Biochemist: The target is a bacterial STAS/SEC14 domain-containing protein, and the binder is a nanobody that sits against a mostly helical part of its surface.

The target sequence is: MNPEIIYDSPFATLWYHHESKIIHHMAHEDYGAWESEEFRSMVMLGTRTMAERGAQKWLSDDRFSLSVNKEEFRWGAEHWFPDTIKAGWKHWAIVKPKHVIAQLNMEKAVKDYKAQGINAMFFSDVEKAMQWLEDQ

The starting nanobody, numbered sequentially along its chain, is: EVQLVESGGGVVQPGRSLRLSCAASGFTFRSALMSWVRQAPGKGLEWIGDIFGGGVTFYNPSLKSLVTISRDDSTNTLYLQMNSLRAEDTAIYYCAKNVGFIERKYDLWGKGTLVTVSS

Predicted complex (target, then binder):
């Protein structure tokens, strides 16, 4: 079955995979500085879809992510992560950014989230990340 | 200036339809999560529905068959279509910018537009 596109913009695409119940986003190739409303709207939609559909799995495809907004990073840690845990989130596959600095920043952030109990794993390959989530 | 301005309210006969508009300015509308909320005389706020950037909607189950929310990102305008209006739909209708995940939170409200359903 083809996944449902639930958000699509120059910045990112968000899918819902009906059979596996996976929330899946892909950051598009670097587009410039992140717009805070766009980032927040996309992840809020993912979280609500998780709660409404009973999903527990999120695939973050960040291969092309080049920028990290400090304000949005903090907002995510303070609001998105805890609220998404409340929505039922348990398993997180991350396809690593190709950009070295972005990769290091993501690894640091995910370490903090893993300490809070999320089952998170890094990948370099989207298909392997998807298979891992499907096996959880 | 950051604001939301509703329009399209008025007196309408039962059984008729009405479309409300909400003009947005001062923020990036196309990506914002927007909501319609109403307040009947003497009652609390009642959530009608949400619409995300990209057009995905969520509705109050008790109103789902009666309302449709849409948006036009080229004109920064939010719409509420209401059908088969009843006297109990008489209320002030607000558009609001929603910043909540599971629990709804609104950081910007319009002034509201009154809809009166009367014979």
């Amino acid at each position: 079955m083809n996944p449902e596109i639930i958000y699509d913009s120059p910045f990112a695409t968000l899918w819902y995979h009906h059979e596996s119940k996976i929330i899946h986003h892909m950051a598009h190739e670097d587009y410039g500085a992140w717009e805070s409303e766009e980032f927040r709207s996309m992840v809020m939609l993912g979280t609500r879809t998780m709660a409404e559909r009973g999903a527990q799995k999120w695939l973050s495809d960040d291969r092309f992510s080049l920028s990290v907004n400090k304000e949005e990073f903090r907002w995510g840690a303070e609001h998105w992560f805890p609220d998404t845990i409340k929505a039922g989130w348990k398993h997180w596959a991350i396809v690593k950014p190709k950009h070295v600095i972005a990769q290091l920043n993501m690894e640091k952030a995910v370490k903090d989230y893993k300490a809070q109990g999320i089952n998170a794993m890094f990948f370099s390959d989207v298909e392997k990340a998807m298979q891992w989530l499907e096996d959880q | 200036e950051v604001q939301l301005v509703e329009s399209g309210g008025g007196v309408v006969q039962p059984g008729r339809s009405l479309r409300l508009s909400c003009a947005a300015s001062g923020f990036t509308f196309r990506s914002a999560l927007m909501s319609w909320v109403r307040q009947a005389p003497g009652k609390g706020l009642e959530w009608i529905g949400d619409i995300f950037g990209g057009g995905v909607t969520f509705y109050n189950p008790s109103l789902k068959s009666l309302v449709t929310i849409s948006r036009d990102d080229s004109t920064n305008t939010l719409y509420l279509q209401m059908n088969s209006l009843r006297a109990e739909d008489t209320a002030i209708y607000y558009c609001a910018k929603n910043v909540g995940f599971i629990e709804r939170k609104y950081d910007l409200w319009g002034k509201g537009t009154l809809v009166t359903v009367s014979s």

What does the site look like?

Structural biologist: Every structure and every change in binding here is computed, with nothing measured. Target M44 and L45 offer a hydrophobic patch, covered by binder L33, F52, V56 and F58. Beside it, target R48 forms a salt bridge with binder D50 and hydrogen bonds with the backbone of binder G100 and F101. The F101 ring reaches target W75, H79 and W80, while CDR1 lies against the target's acidic E37 and E38.

Biochemist: Call the best design so far the parent sequence. How does a candidate with L33T, D50Q and I102K, a swap in each CDR, compare with it?

Structural biologist: It shows a large predicted loss. In the parent sequence, L33 rests on target M44, D50 pairs with target R48, and I102 touches target A87. The swaps shrink a hydrophobic side chain, neutralize the acid and add a positive charge. No reliable pose emerges, and the blame cannot be divided among them.

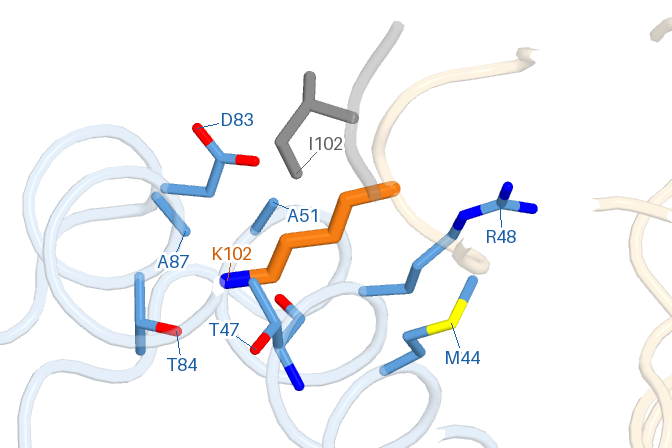
Binder I102K is laid onto the parent sequence's pose near target A51, D83 and A87, with the old side chain gray, the new one orange and target residues blue. Dashes in these pictures mark polar contacts in a single prediction; only those that persist from model to model count as bonds in the text.

Biochemist: What about G53R alone, in CDR2?

Structural biologist: That ranks worse. Binder G53 only grazes target S41, and the arginine candidate cannot be placed with confidence. There may be little room for a side chain here, or the loop may need glycine's flexibility.

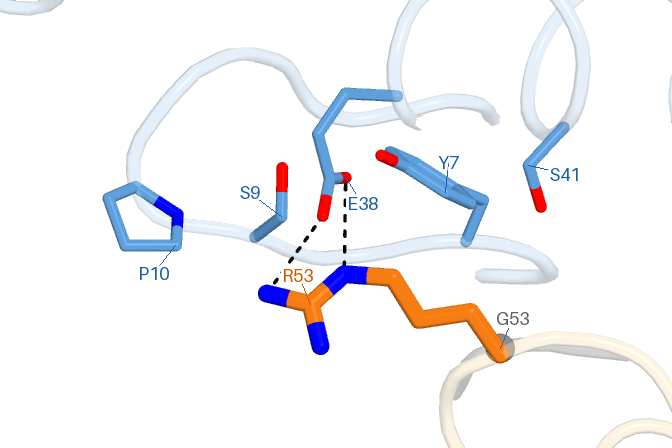
Binder G53R is shown with target Y7, E38 and S41.

Biochemist: And D50R, also in CDR2?

Structural biologist: Predicted binding is greatly reduced. The new contacts are uncertain, but the aspartate that pairs with target R48 becomes another positive charge. The likely cause is that an attraction turns into a repulsion.

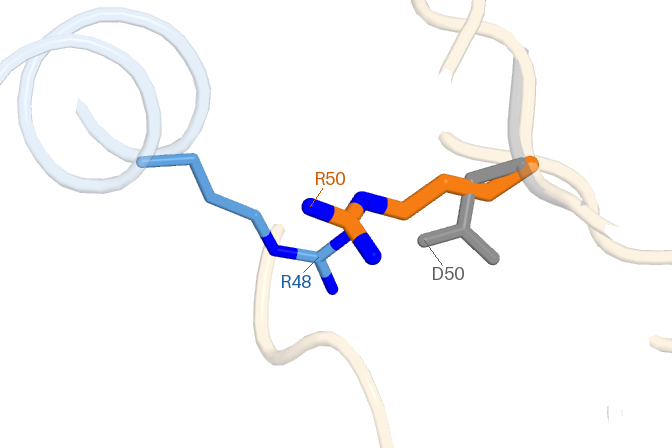
Binder D50R is overlaid on the parent sequence's pose beside target R48.

Biochemist: How do D50W, F52T and I102Y fare together?

Structural biologist: They score far below the parent sequence. Tryptophan cannot replace the salt bridge to target R48, threonine offers much less surface than the F52 ring spreads over target M44, L45 and R48, and tyrosine adds bulk where I102 meets target A87. Any of these could matter, and there is no dependable pose to consult.

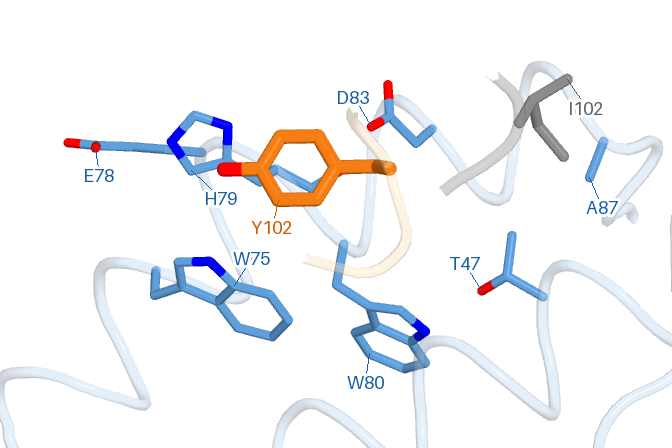
Binder I102Y is set onto the parent sequence's pose among target H79, W80, D83 and A87.

Biochemist: What happens with T28H in CDR1, plus G100N and I102F in CDR3?

Structural biologist: The predicted loss is large. Originally T28 leans on target E37, the G100 backbone bonds to target R48, and I102 meets target A87. All the replacements are bigger, so crowding is plausible, but the candidate's position is too uncertain to say where.

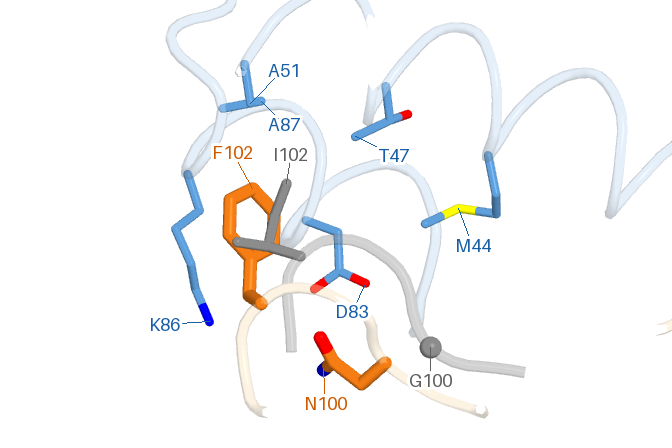
Binder I102F and G100N appear with target M44, T47, A51 and A87.

Biochemist: Suppose the only swap is L33Y, in CDR1.

Structural biologist: Predicted binding is reduced. Like leucine, the tyrosine lies against target M44, and it adds a hydrogen bond to target R48, while binder T28 gains one to target E37. However, R48 loses its bonds to the backbone of binder G100 and F101. The larger ring may disturb the fit around that arginine, so a new hydrogen bond need not be a net benefit.

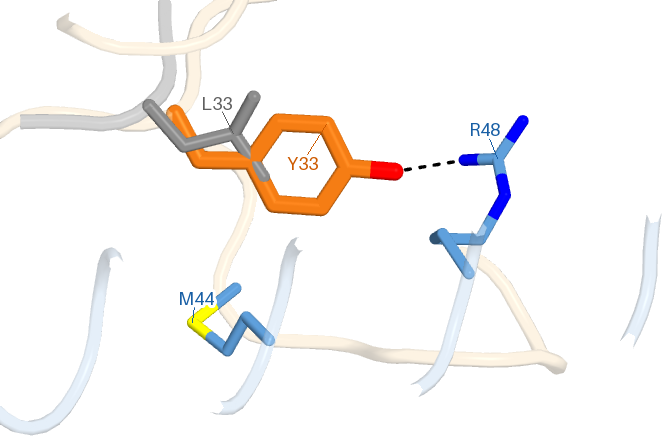
Binder L33Y is shown beside target M44 and R48.

Biochemist: Where does the candidate with S31Q, V56K and I102Y rank?

Structural biologist: Far worse than the parent sequence. There, S31 touches target E37 and makes a backbone hydrogen bond to target S41, while V56 and I102 make nonpolar contacts with target L45 and A87. Longer or more polar side chains might spoil that fit, but without a trustworthy pose no swap can be singled out.

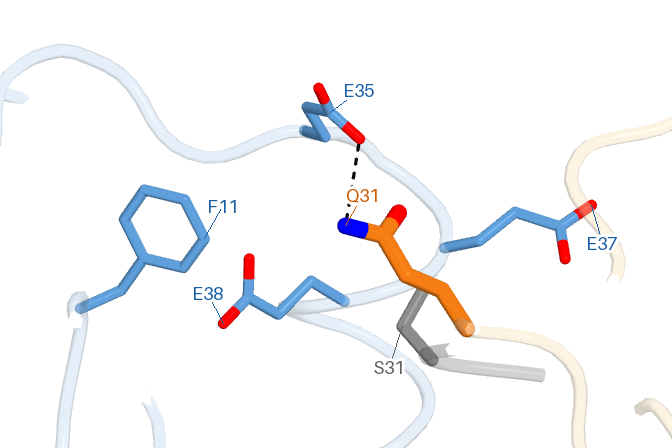
Binder S31Q is drawn with target F11, E35, E37 and E38.

Biochemist: What about D50E, F52R and G100N?

Structural biologist: That combination brings a large predicted loss, and its pose is unresolved. Glutamate keeps the charge that pairs with target R48 but lengthens its reach. Arginine puts a positive charge where F52 covers target M44, L45 and R48, and asparagine may constrain the backbone that bonds to R48. Each could upset the same small region.

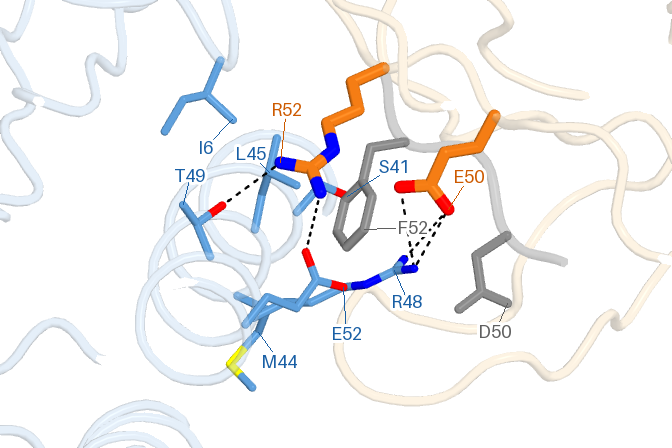
Binder F52R and D50E appear with target M44, L45, R48 and E52.

Biochemist: How does G53A do in CDR2?

Structural biologist: It scores below the parent sequence. In place of glycine's faint contact with target S41, alanine touches target Y7. Elsewhere, binder G100 loses its backbone bond to target R48, and binder F101 loses contact with target H79. Since alanine and arginine both rank worse, I infer that a side chain here alters how the nanobody sits.

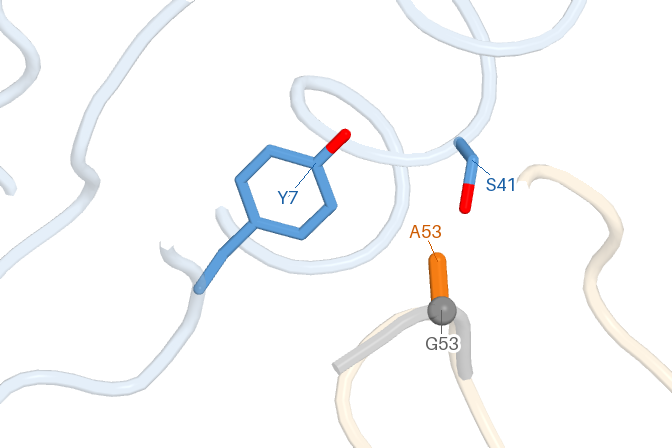
Binder G53A is shown with target Y7 and S41.

Biochemist: And S31T, in CDR1?

Structural biologist: That gives a predicted gain, and this candidate becomes the parent sequence. Threonine keeps the backbone hydrogen bond to target S41, although serine's contact with target E37 goes, as does the bond from binder G100 to target R48. The contacts do not explain the gain, but they suggest that the G100 bond is dispensable.

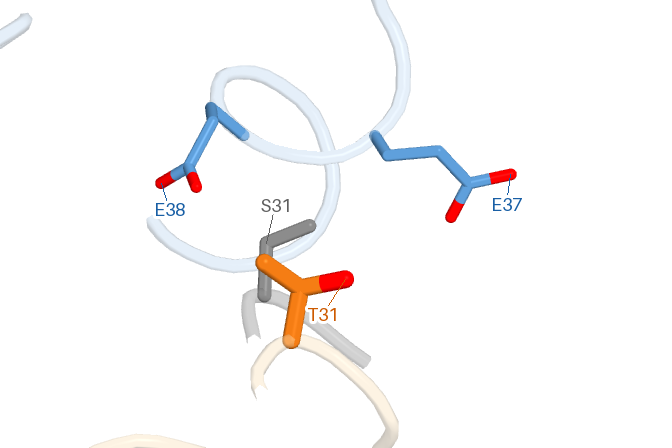
Binder S31T is drawn beside target E37 and E38.

Biochemist: With T31 in place, what do F52M, F58Y and F101R do?

Structural biologist: They greatly reduce predicted binding, leaving no convincing pose. In the parent sequence, F52 and F58 together cover target M44, L45, R48, T49 and E52, while F101 nestles among target M44, T47, W75, H79, W80 and D83. Arginine seems a poor match for that largely aromatic and nonpolar setting, though the CDR2 swaps may contribute too.

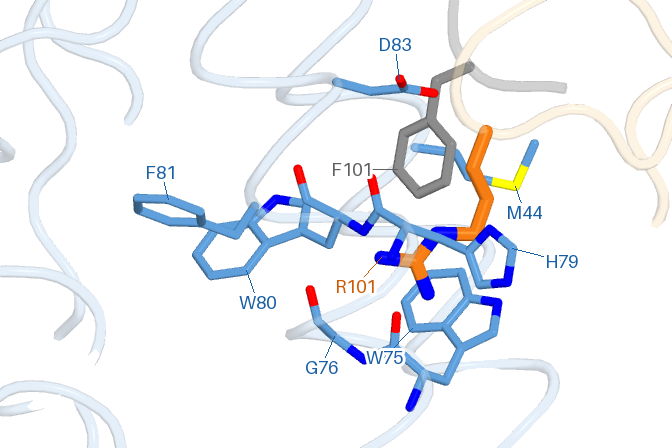
Binder F101R is superimposed on the parent sequence's pose among target M44, W75, H79 and W80.

Biochemist: What if binder position 31 changes again, with T31N?

Structural biologist: The candidate ranks far worse. Threonine's backbone bonds to target S41, and whether asparagine keeps that bond is unclear because the placement is unreliable. Both are small and polar, so their different shapes or backbone preferences may be responsible.

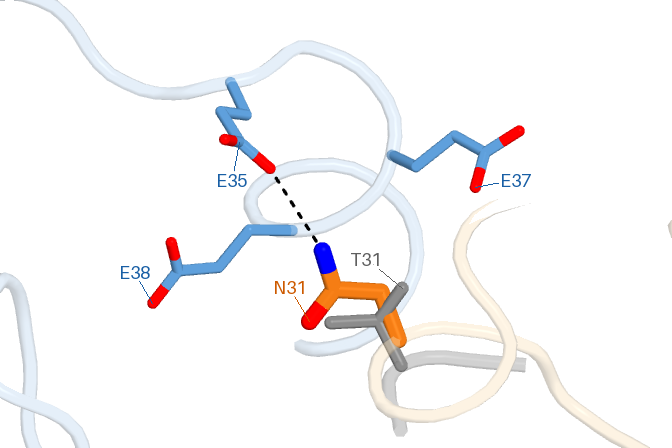
Binder T31N appears with target E35, E37 and E38.

Biochemist: How about I102L, in CDR3?

Structural biologist: Predicted binding is essentially unchanged, and the parent sequence keeps I102. Leucine lies against target K86 and A87 just as isoleucine does. The site seems to accept either branching pattern in an aliphatic side chain of this size.

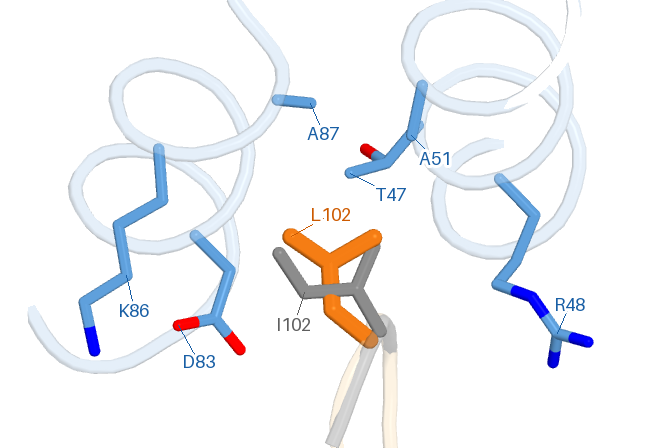
Binder I102L is shown with target A51, K86 and A87.

Biochemist: And I102F by itself?

Structural biologist: It scores far below the parent sequence. Isoleucine fits against target K86 and A87, whereas phenylalanine yields no credible pose. Both are hydrophobic, so the rigid, larger ring is the likely problem. That may also contribute to the earlier predicted losses in candidates with an aromatic residue here.

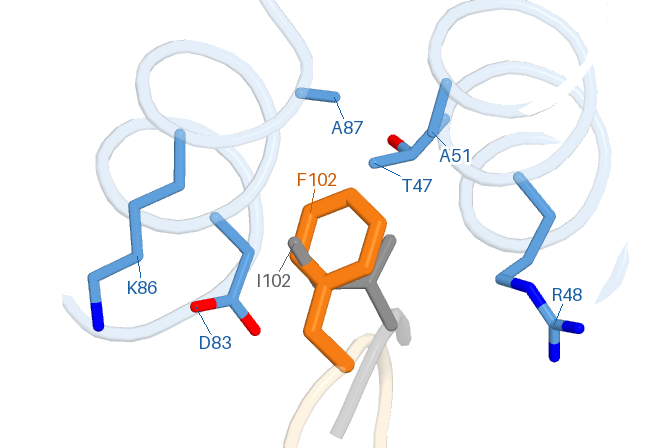
Binder I102F is shown with target A51, K86 and A87.

Biochemist: What is the effect of F52V in CDR2, together with F101Y and I102V in CDR3?

Structural biologist: The result is a large predicted loss. Valine offers less surface than F52 does to target M44, L45 and R48, and less than I102 does to target K86 and A87. Tyrosine adds a hydroxyl to the ring that sits among target W75, H79 and W80, where it may lack room or a partner. The candidate's placement is uncertain, so the share of each swap is unknown.

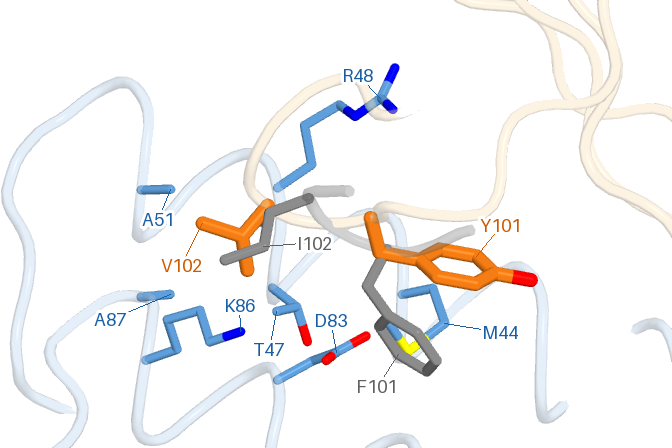
Binder F101Y and I102V are drawn with target M44, T47, D83, K86 and A87.

Biochemist: What comes of T31Y and L33P in CDR1, with V56T in CDR2?

Structural biologist: Predicted binding is improved, and all three swaps are carried forward. Y31 keeps the backbone bond to target S41, adds a hydrogen bond to target E35, and lies along target E35, E37 and E38. Tyrosine can suit glutamates, offering a ring for their methylene groups and a hydroxyl for a carboxylate. P33 rests on target M44, which L33 only brushes in the parent sequence.

T56 keeps valine's contact with target L45 and trades packing against target I6 for a hydrogen bond to its backbone. Meanwhile, binder R30 loses its salt bridge to target E38, and binder F101 its backbone bond to target R48. The swaps arrive together, so the credit belongs to the set.

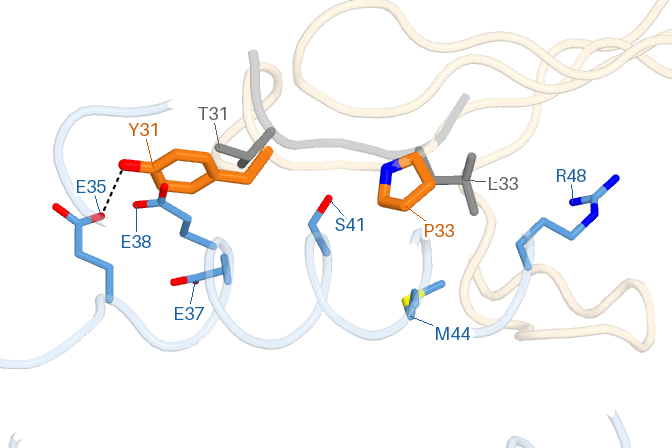
Binder T31Y and L33P appear with target E35, E37, E38, S41 and M44.

Biochemist: Which design is best overall?

Structural biologist: That candidate, which differs from the start by S31Y, L33P and V56T. It ranks far better than the starting nanobody, although its predicted interface is only moderately confident.

Its sequence is: EVQLVESGGGVVQPGRSLRLSCAASGFTFRYAPMSWVRQAPGKGLEWIGDIFGGGTTFYNPSLKSLVTISRDDSTNTLYLQMNSLRAEDTAIYYCAKNVGFIERKYDLWGKGTLVTVSS

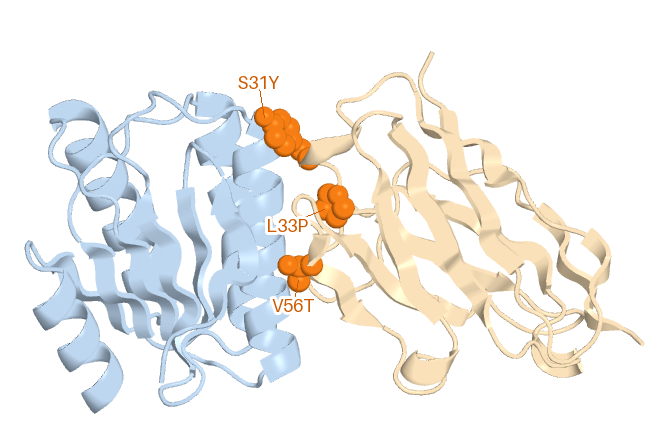
The whole final complex has the target in pale blue and the binder in pale orange, with side chains that differ from the start as orange spheres.

Biochemist: So what does this target want from a binder?

Structural biologist: The predictions favor an aspartate at binder position 50 facing target R48, surrounded by aromatic packing: binder F52 and F58 over the target helix bearing M44 and L45, and binder F101 against target W75, H79 and W80. The case for those rings rests on their contacts and on combined swaps. At binder position 102, isoleucine or leucine suits target K86 and A87. Around this core, the favored set is Y31 along the target's glutamates, P33 on target M44 and T56 at the backbone of target I6.

The predictions argue against a positive charge at binder position 50, replacing glycine at 53, phenylalanine at 102, tyrosine at 33 and asparagine at 31. They favor keeping the salt bridge and aromatic core intact while refining packing and hydrogen bonds at the rim.